# Reading an Antibody Interface on a Nucleotidyltransferase Family Protein

## The target and its site

The target is a nucleotidyltransferase family protein from *Sulfuricurvum* sp.; the sequence used may be one domain of it. Enzymes of this family transfer a nucleotide from a nucleoside triphosphate to an acceptor.

Target sequence: MTKQDVLNYLSSHKEKFQKDFGINKIGLFGSFARDQATQYSDIDLVIEMNPKSLERRIAFKKQVESDLNRSSDVGYMSTLRSFIAKEVSKDIIYV

The binder is an antibody Fv, with a heavy chain (HC) and a light chain (LC), each numbered sequentially from its first residue.

Starting design: VH: EVQLVESGGGLVQPGGSLRLSCAASGFTFGFYRMHWVRQAPGKGLEWVASIKLFFGNTYYADSVKGRFTISADTSKNTAYLQMNSLRAEDTAVYYCARDSRPGFFDSDRIGYWGQGTLVTVSS VL: DIQMTQSPSSLSASVGDRVTITCRASQSIFDFLAWYQQKPGKAPKLLIYSASNLQSGVPSRFSGSRSGTDFTLTISSLQPEDFATYYCQQYLGKRFTFGQGTKVEIK

Backbone model:
């Protein structure tokens, strides 16, 4: 599974994710975004969801994991606005 | 091979201070969440503190908040627990632990534990 | 904090018995529930994660289940090496909590 495989999946499901989970924006980061993923790498995602919902975030996480057969780590974009997180934000690929 | 080795336990008087170390090896240190979990003699497990190494976020049990500080030195692959204002109820074996998987946001189950270091707080 | 109420605090059983240990969460934790085994003088060992998933290398006589906020660890046929203390643990949020533990003793 490559960076492009993940990006194609996310792009093709963007409307479904908005409808089902209220997700307005999705970014890929981490080893997949850097083209350094191994067969053991997690899919690292940042999302904008309005309103925030723990239930919907978990449901989204489970859907991605089922569809791609790979573990994921999903957090809110508001987490990336911390002082330390700004450097990570430069490498995010939005779909 | 993942290894976690605690050190720095010992005997200390109430009100004293002690610093525990957890030397980590066999994984990319900065991508994981690390924990301290303690166990008083004959008692159950109690979570003490966590650090998300990538972002530096820290979290504490209410019983230790304001007295204990979790930190890490990524250049030494070592996590620390600074324990101040120690009380008799802090007497326990302290385990260093790591999540099973790397993560930036969500917690995960604990997959790896050290052997523990004993802290005794007694007059 | 999310409280984990574990029962019983101890039990006595014979080799071959079916053993059931329960944990109740004070609020929904979805399936973010792990079970650990601990033998005297040793660090805990992960048995079950996500309420029902068996950790690699753990014997199939161990199983976990969930009904709402109630979680169960089952040992289908107790073996001599299973005499230990068992802990449930929630890992939903940023703050972990453990159940009080269940000591499984030889009858």
């Amino acid at each position: 599974m490559t960076k492009q495989d993940v990006l194609n999946y996310l792009s093709s499901h963007k409307e479904k994710f908005q409808k089902d989970f209220g997700i307005n924006k999705i970014g890929l980061f981490g080893s997949f975004a850097r083209d350094q993923a191994t067969q053991y790498s997690d899919i690292d995602l940042v999302i904008e969801m309005n309103p925030k919902s723990l239930e919907r975030r978990i449901a989204f996480k489970k859907q991605v994991e089922s569809d791609l057969n790979r573990s994921s780590d999903v957090g809110y974009m508001s987490t990336l606005r911390s002082f330390i997180a700004k450097e990570v934000s430069k490498d995010i690929i939005y779909v | 091979e993942v290894q976690l080795v605690e050190s720095g336990g010992g005997l200390v008087q109430p009100g004293g201070s002690l610093r525990l170390s957890c030397a980590a090896s066999g994984f990319t240190f900065g991508f994981y969440r690390m924990h301290w979990v303690r166990q008083a003699p004959g008692k159950g497990l109690e979570w003490v503190a966590s650090i998300k190494l990538f972002f530096g976020n820290t979290y504490y049990a209410d019983s230790v908040k304001g007295r204990f500080t979790i930190s890490a030195d990524t250049s030494k692959n070592t996590a620390y627990l600074q324990m101040n204002s120690l009380r008799a109820e802090d007497t326990a074996v302290y385990y260093c632990a790591r999540d099973s998987r790397p993560g930036f946001f969500d917690s995960d189950r604990i997959g790896y534990w050290g052997q523990g270091t004993l802290v005794t707080v007694s007059s | 904090d999310i409280q984990m109420t574990q029962s019983p605090s101890s039990l006595s059983a014979s080799v071959g018995d079916r053993v059931t240990i329960t944990c109740r969460a004070s609020q929904s934790i979805f399936d973010f529930l792990a079970w650990y085994q601990q033998k005297p003088g040793k660090a805990p060992k992960l048995l079950i994660y996500s309420a029902s998933n068996l950790q690699s290398g753990v014997p199939s006589r161990f199983s976990g289940s969930r009904s709402g906020t109630d979680f169960t660890l089952t040992i289908s046929s107790l073996q001599p090496e299973d005499f230990a203390t068992y802990y449930c643990q929630q890992y939903l949020g940023k703050r972990f909590t453990f159940g009080q533990g269940t000591k499984v003793e030889i009858k």

The site on the target mixes three kinds of surface. Strands and nearby loops supply acidic residues (D42, D44, D73) beside the nonpolar F29 and V46. One helix carries L54, I58 and the basic R57, K61 and K62. Further along, L80, I84 and V88 offer more nonpolar surface, with R81 among them.

In the starting design, CDR-H3 covers the strands, CDR-H2 reaches toward L80 and V88, and CDR-L1 meets the helix at L54, I58 and K62. Structures and verdicts alike are a prediction model's view of this interface, not laboratory results.

Each variant is compared with the parent sequence, meaning the best design so far. A swap enters the parent only when the variant is predicted to bind better.

## The tip of CDR-H3 over the strands

The first variant carries HC F104Y, in CDR-H3. It would seem that F104Y leaves predicted affinity for the target far lower, so the parent sequence stays as it is. In the parent, F104 lies against target F29 and D44, while its backbone hydrogen-bonds to D73. With Y104 the interface cannot be modelled with confidence, so no replacement contacts can be read. The swap adds only a hydroxyl to the ring, and the contacts do not show why that costs so much here.

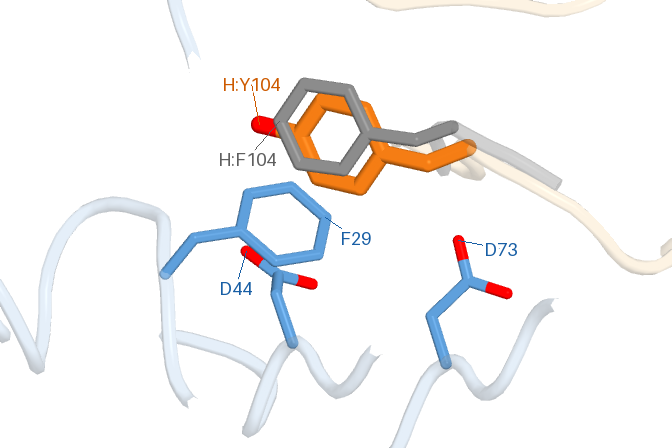
HC F104Y, with the old side chain in gray, the new one in orange and target residues F29, D44 and D73 in blue. The close-ups each come from a single predicted structure, whose polar contacts are dashed; the text goes by what most predictions agree on, which may be fewer bonds.

The next variant makes the same kind of change one residue along, HC F105Y. Should F105Y be adopted, the target is predicted to be held more weakly; the swap is dropped. F105 touches target F29, D73, V74, G75 and T79, and its backbone hydrogen-bonds to D73. The model gives no reliable placement for Y105. A likely reason is that this largely nonpolar pocket has little use for an added polar group.

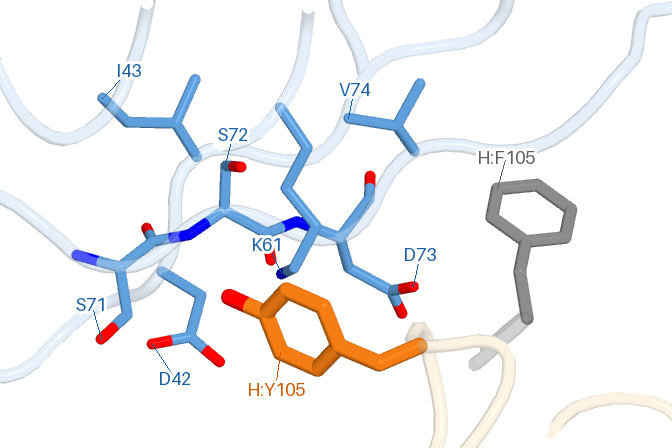
HC F105Y laid onto the parent's pose, near target residues D42, I43, K61, S71, S72, D73 and V74.

HC D106N removes a negative charge at the next position. Note on D106N: predicted binding stays about where it was, and the parent sequence keeps D106. That aspartate forms a salt bridge with target R57 but also sits close to D73, a like charge. N106 gives up the salt bridge, touches K61 and D73, and hydrogen-bonds through its side chain to the backbone of V74. Its own backbone keeps the hydrogen bond to D73. The lost attraction is perhaps offset by the new hydrogen bond and the relief of repulsion.

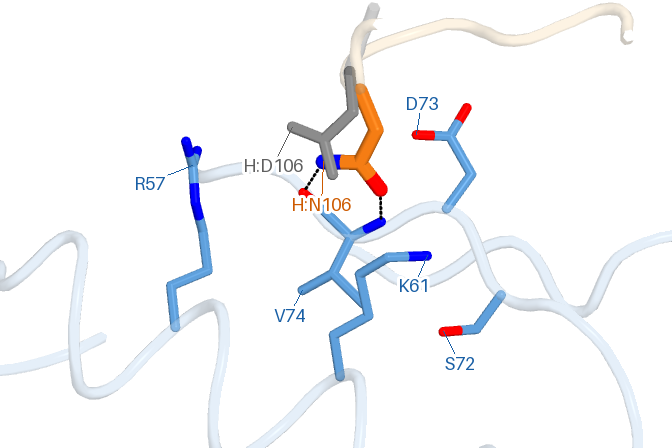
HC D106N beside target residues R57, K61, S72, D73 and V74.

## CDR-H2 and the approach to the CDR-H3 tip

Here two glycines are replaced together: HC G56N in CDR-H2 and HC G103R in CDR-H3. Entry for the G56N and G103R variant. Predicted verdict: a greatly improved binder, and both swaps enter the parent sequence. G103 makes only slight contact with target D73. R103 forms a salt bridge with D42, hydrogen-bonds to S71 and to the backbone of S72, and lies along D73, though it also sits near the like-charged K61. Position 56 has no steady target contact before or after. An arginine plausibly suits this acidic patch, but the pair is tested together, so the gain cannot be assigned to either swap alone.

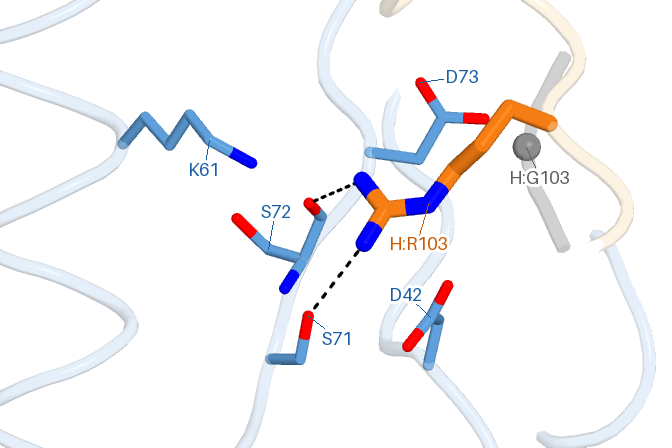
HC G103R, with target residues D42, K61, S71, S72 and D73.

HC F54Y lies nearby in CDR-H2. In terms of binding the target, F54Y presumably makes the binder about on par with the parent sequence, which keeps F54. The phenylalanine only grazes target V88, and Y54 has similarly slight contact with I84 and E87. A side chain this marginal to the interface probably has little leverage on binding.

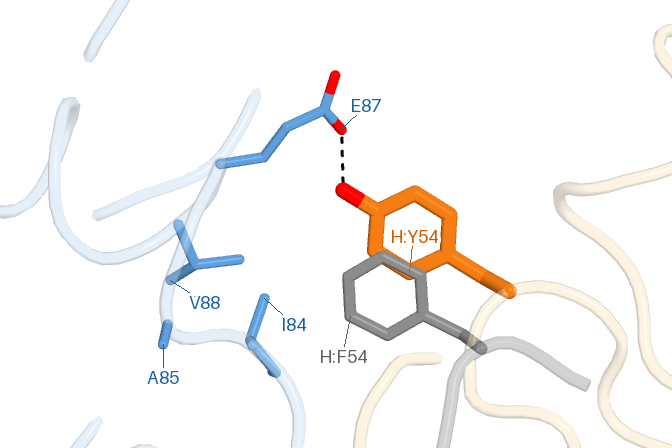
HC F54Y, with target residues I84, A85, E87 and V88.

## CDR-H3 between the strands and the I84–V88 helix

HC F104Y now returns, in a parent that carries N56 and R103. It would seem that F104Y leaves predicted affinity far higher in this setting, and Y104 is carried forward. F104 touches target F29, D44 and V88; Y104 keeps all three and adds I84, with the backbone hydrogen bond to D73 intact. Tyrosine can offer both an aromatic face and a polar edge, which may suit a place where nonpolar and acidic residues meet. The same swap fails in the starting design, so its value appears to depend on its surroundings.

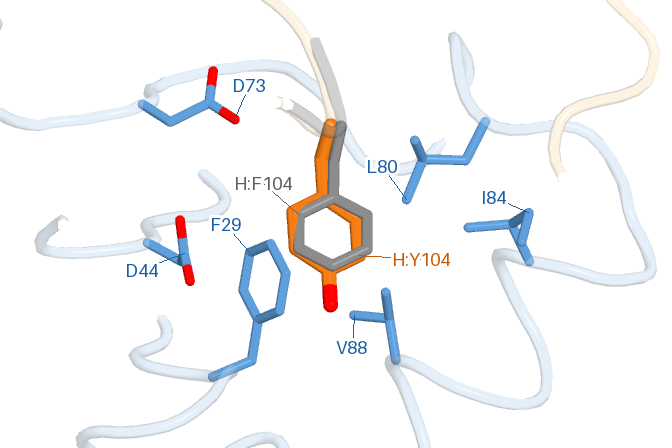
HC F104Y in the later parent, with target residues F29, D44, D73, L80, I84 and V88.

Two tyrosines come next, HC N56Y in CDR-H2 and HC D106Y in CDR-H3. Should N56Y and D106Y be adopted, the target is predicted to be held far more weakly, and neither is kept. Y56 gains contact with target F83. Y106 exchanges the salt bridges of D106 with R57 and K61 for contact with R57, I58, K61 and V74, still with its backbone bonded to D73. On paper this is a fair trade, so the contacts do not explain the size of the loss, nor which swap causes it.

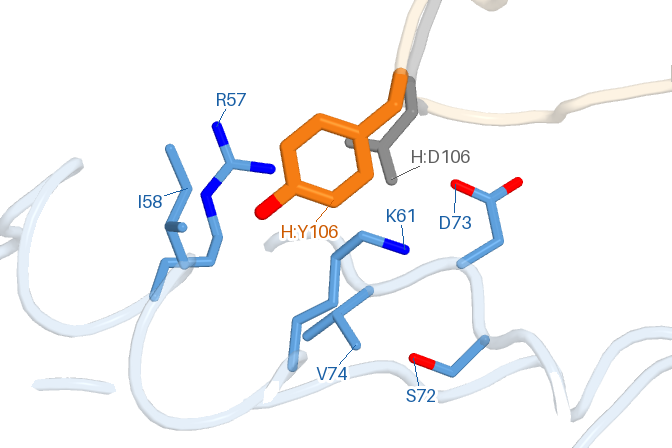
HC D106Y, with target residues R57, I58, K61, S72, D73 and V74.

HC Y104N replaces the aromatic ring with a small polar side chain. Note on Y104N: predicted binding goes down sharply, and Y104 stays. The tyrosine's contacts with target F29, D44, I84 and V88 vanish, as does the backbone hydrogen bond to D73. The binder settles in a different pose, where N104 merely brushes R34. Asparagine probably has too little nonpolar surface to hold this position.

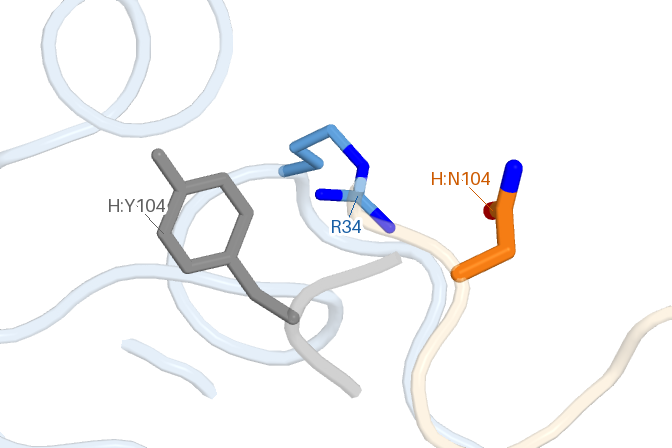
HC Y104N, with the old binder laid onto the new pose, near target residue R34.

The next variant pairs HC R103A with HC Y104F. Entry for the R103A and Y104F variant. Predicted verdict: a severely impaired binder, and the parent sequence is unchanged. A103 loses the salt bridge with target D42 and the hydrogen bond to S71, keeping only slight contact with D73. F104 still touches F29 and D44 but no longer I84 or V88. The lost charge pairing is a plausible cause, though the two swaps are not separated here.

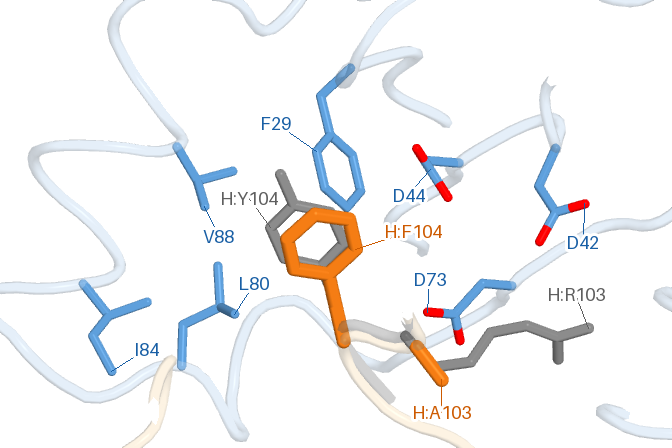
HC R103A and Y104F, with target residues F29, D42, D44, D73, L80, I84 and V88.

HC Y104R and HC F105L alter both aromatic residues at the tip. In terms of binding the target, the pair presumably makes the binder far inferior to the parent sequence, which keeps Y104 and F105. In the parent, F105 touches target F29, V46, D73, V74, G75, Y76 and L80, beside the contacts of Y104. Neither replacement has a placement that can be trusted. Losing two aromatic rings at once may be the problem, but the shares of R104 and L105 remain unknown.

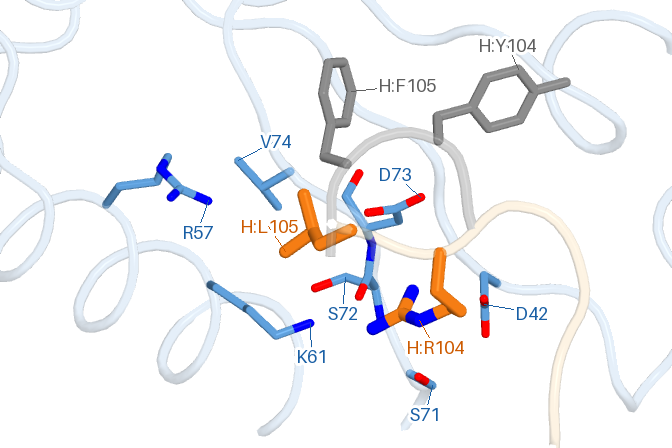
HC Y104R and F105L laid onto the parent's pose, near target residues D42, R57, K61, S71, S72, D73 and V74.

## CDR-L1 at K62

On the light chain, LC D31F changes a charged residue of CDR-L1 to an aromatic one. It would seem that D31F leaves predicted affinity about where it was, and D31 is retained. The aspartate forms a salt bridge with target K62; F31 instead lies against the same lysine. Contact with the lysine's carbon chain may make up for the lost charge pairing. Elsewhere, HC R103 loses its hydrogen bond to S71, with no visible penalty.

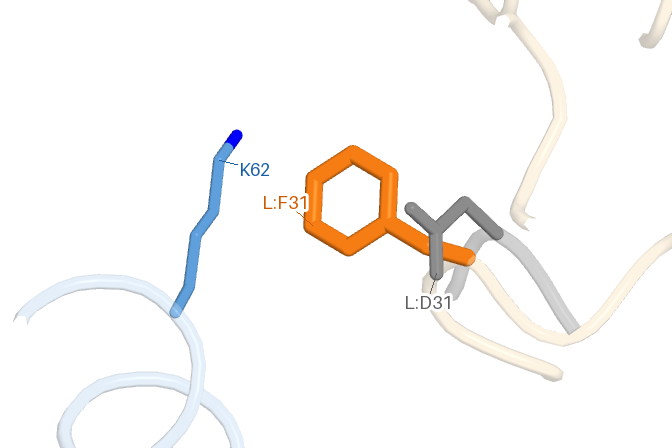
LC D31F beside target residue K62.

## The core of CDR-H3 and its neighbors

HC F105H keeps an aromatic ring but makes it smaller and more polar. Should F105H be adopted, the target is predicted to be held far more weakly, so F105 remains. The phenylalanine's broad contact, from target F29 and V46 across to Y76 and L80, has no dependable counterpart in the modelled variant. Histidine's polarity is probably a poor match for so nonpolar a pocket.

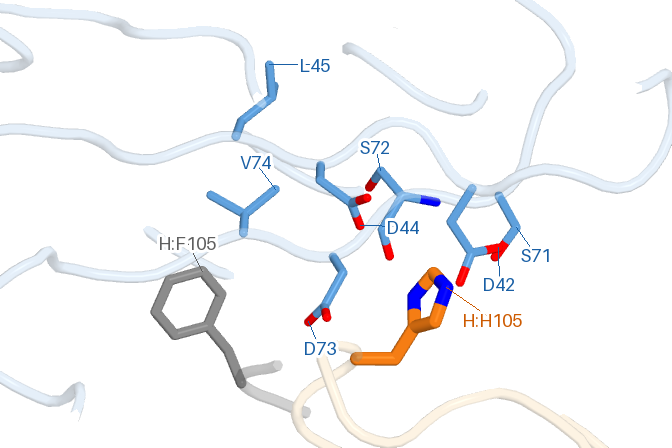
HC F105H laid onto the parent's pose, near target residues D42, D44, L45, S71, S72, D73 and V74.

HC R103F and HC F105D together put an aromatic residue where the charge was and a charge where the aromatic was. Note on R103F with F105D: predicted binding falls steeply, and neither swap is kept. The binder takes up a different pose, in which F103 has no lasting target contact and D105 forms a salt bridge with target R34. An acidic side chain is an unlikely fit for the pocket beside D73, but the result belongs to the pair.

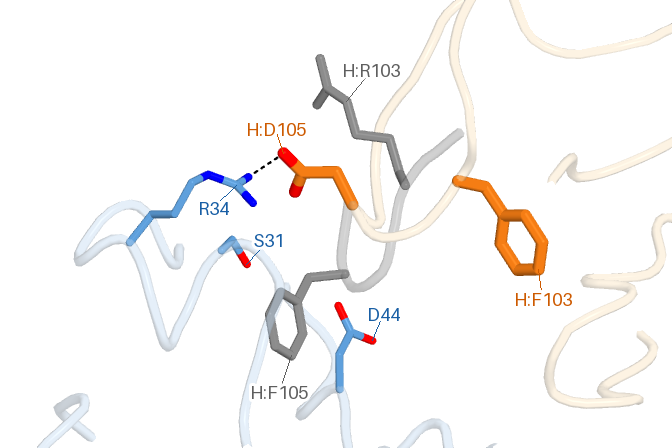
HC R103F and F105D, with the old binder laid onto the new pose, near target residues S31, R34 and D44.

HC R103K preserves the positive charge while changing its shape. Entry for the R103K variant. Predicted verdict: a severely impaired binder, and R103 stays. The pose shifts, K103 finds no stable partner on the target, and HC D106 loses its salt bridge with R57. Arginine's broad charged group can pair with an acid and hydrogen-bond to a neighbor at once; lysine's single amine may be less able to do both.

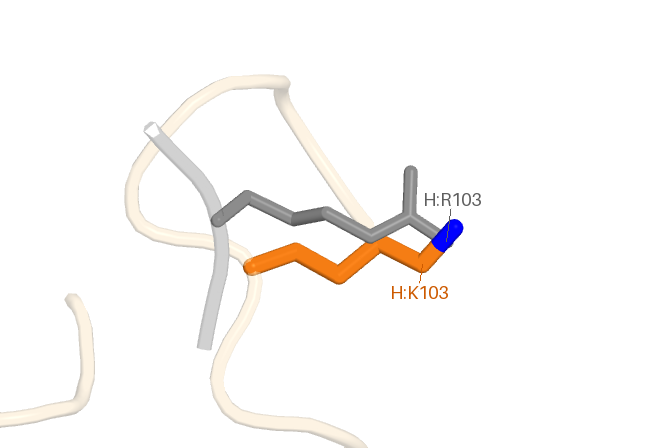
HC R103K, with the old binder laid onto the new pose; no target residue is close enough to be drawn.

HC D106L replaces a charged side chain with a nonpolar one. In terms of binding the target, D106L presumably makes the binder superior to the parent sequence, a plain gain, and L106 is carried forward. The salt bridges of D106 with target R57 and K61 disappear, along with the like charge near D73. L106 touches I58 and K61, its backbone still hydrogen-bonds to D73, and HC N56 now meets R81. Nonpolar contact with I58, without repulsion from D73, may outweigh the lost salt bridges.

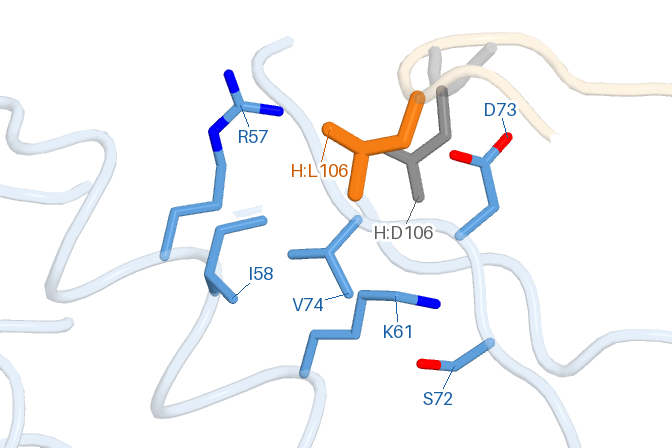
HC D106L, with target residues R57, I58, K61, S72, D73 and V74.

## CDR-H2 beside the CDR-H3 tip

HC F55W enlarges an aromatic residue of CDR-H2. It would seem that F55W leaves predicted affinity lower, and F55 is kept. F55 rests on target L80 and I84, whereas W55 moves to T79 and A85. Around it, N56 loses R81, and Y104 loses I84 and V88 while regaining D44. The bulkier ring probably does not fit without disturbing its neighbors.

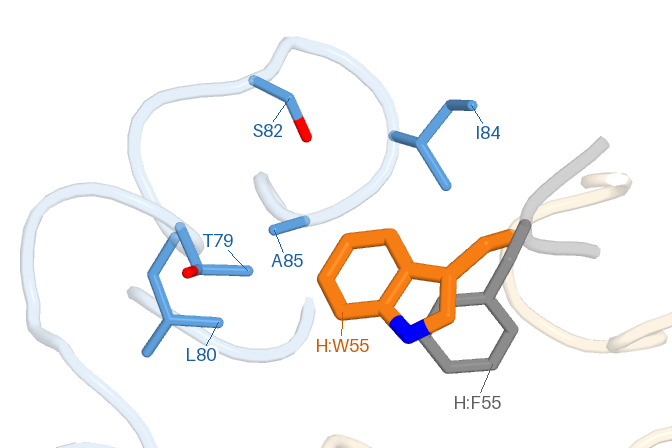
HC F55W, with target residues T79, L80, S82, I84 and A85.

HC R103I returns to CDR-H3 with a nonpolar side chain in place of the arginine. Should R103I be adopted, the target is predicted to be held far more weakly, so R103 stays. I103 just reaches D73 and has neither the salt bridge with target D42 nor the hydrogen bond to S71. Contacts made by N56, R101 and L106 are also lost. An uncharged side chain cannot answer the acidic patch, which likely accounts for much of the drop.

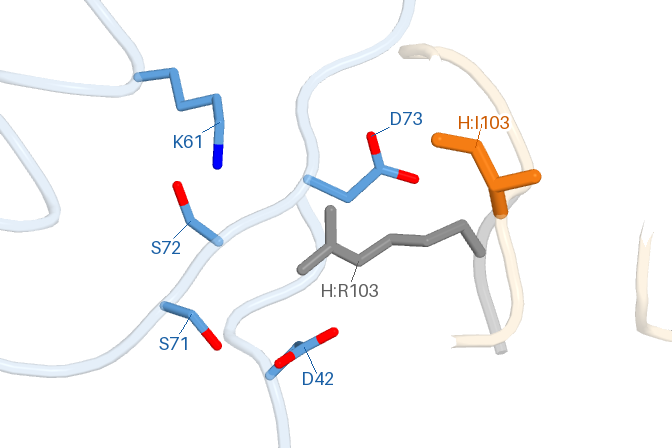
HC R103I, with target residues D42, K61, S71, S72 and D73.

HC F55Y and HC L106F are tested together. Note on F55Y with L106F: predicted binding stays about level, and the parent sequence keeps F55 and L106. Y55 touches target I84 and its backbone hydrogen-bonds to R81. F106 spreads over L54, R57, I58, K61 and V74, with its backbone still bonded to D73. N56 loses R81, while N57 gains a hydrogen bond to it. The added contacts bring no clear net benefit, and a pair could hide opposing effects.

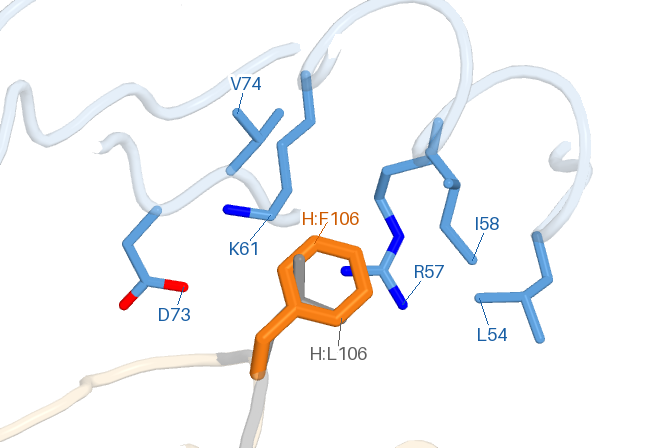
HC L106F, with target residues L54, R57, I58, K61, D73 and V74.

The overall best is therefore the parent sequence as it stands after D106L. It differs from the starting design by HC G56N, G103R, F104Y and D106L, and is predicted to bind far better.

Final design: VH: EVQLVESGGGLVQPGGSLRLSCAASGFTFGFYRMHWVRQAPGKGLEWVASIKLFFNNTYYADSVKGRFTISADTSKNTAYLQMNSLRAEDTAVYYCARDSRPRYFLSDRIGYWGQGTLVTVSS VL: DIQMTQSPSSLSASVGDRVTITCRASQSIFDFLAWYQQKPGKAPKLLIYSASNLQSGVPSRFSGSRSGTDFTLTISSLQPEDFATYYCQQYLGKRFTFGQGTKVEIK

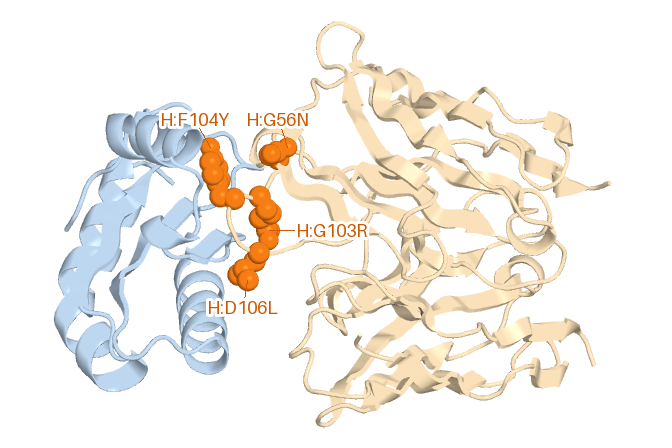
The whole final complex, with the target in pale blue, the binder in pale orange and the side chains that differ from the start as orange spheres.

## What this target wants from a binder

The predictions favor a CDR-H3 tip that combines aromatic residues with one well-placed arginine. HC 105 needs phenylalanine: tyrosine and histidine are each predicted to weaken binding, and leucine and aspartate fail in pairs. HC 104 needs an aromatic ring. Tyrosine is favored over phenylalanine once N56 and R103 are present, but not in the starting design. Asparagine fails there alone, and arginine fails in a pair.

HC 103 calls for arginine, facing target D42, S71 and D73. Neither lysine's charge nor isoleucine's bulk is a substitute, and alanine and phenylalanine also fail in pairs. The entry of R103 coincides with that of N56, whose own contribution is never isolated.

At HC 106, beside I58 and K61, leucine is favored over aspartate. Asparagine matches aspartate in the starting design, phenylalanine holds level when paired with F55Y, and tyrosine fails only in company with N56Y, so the limits on aromatic residues here are unsettled.

In CDR-H2, HC 55 suits phenylalanine against L80 and I84; tryptophan appears too large, while tyrosine is tolerated in a pair. HC 54 accepts phenylalanine or tyrosine. LC 31 can meet K62 through either charge or an aromatic ring. HC R101, LC F30 and LC F32 also make contacts in the final model but are never varied, so their importance remains open.

What to avoid, on these predictions, is polar or acidic chemistry in the F105 pocket, loss of the arginine at 103, and any assumption that a swap rejected in one setting will fail in another.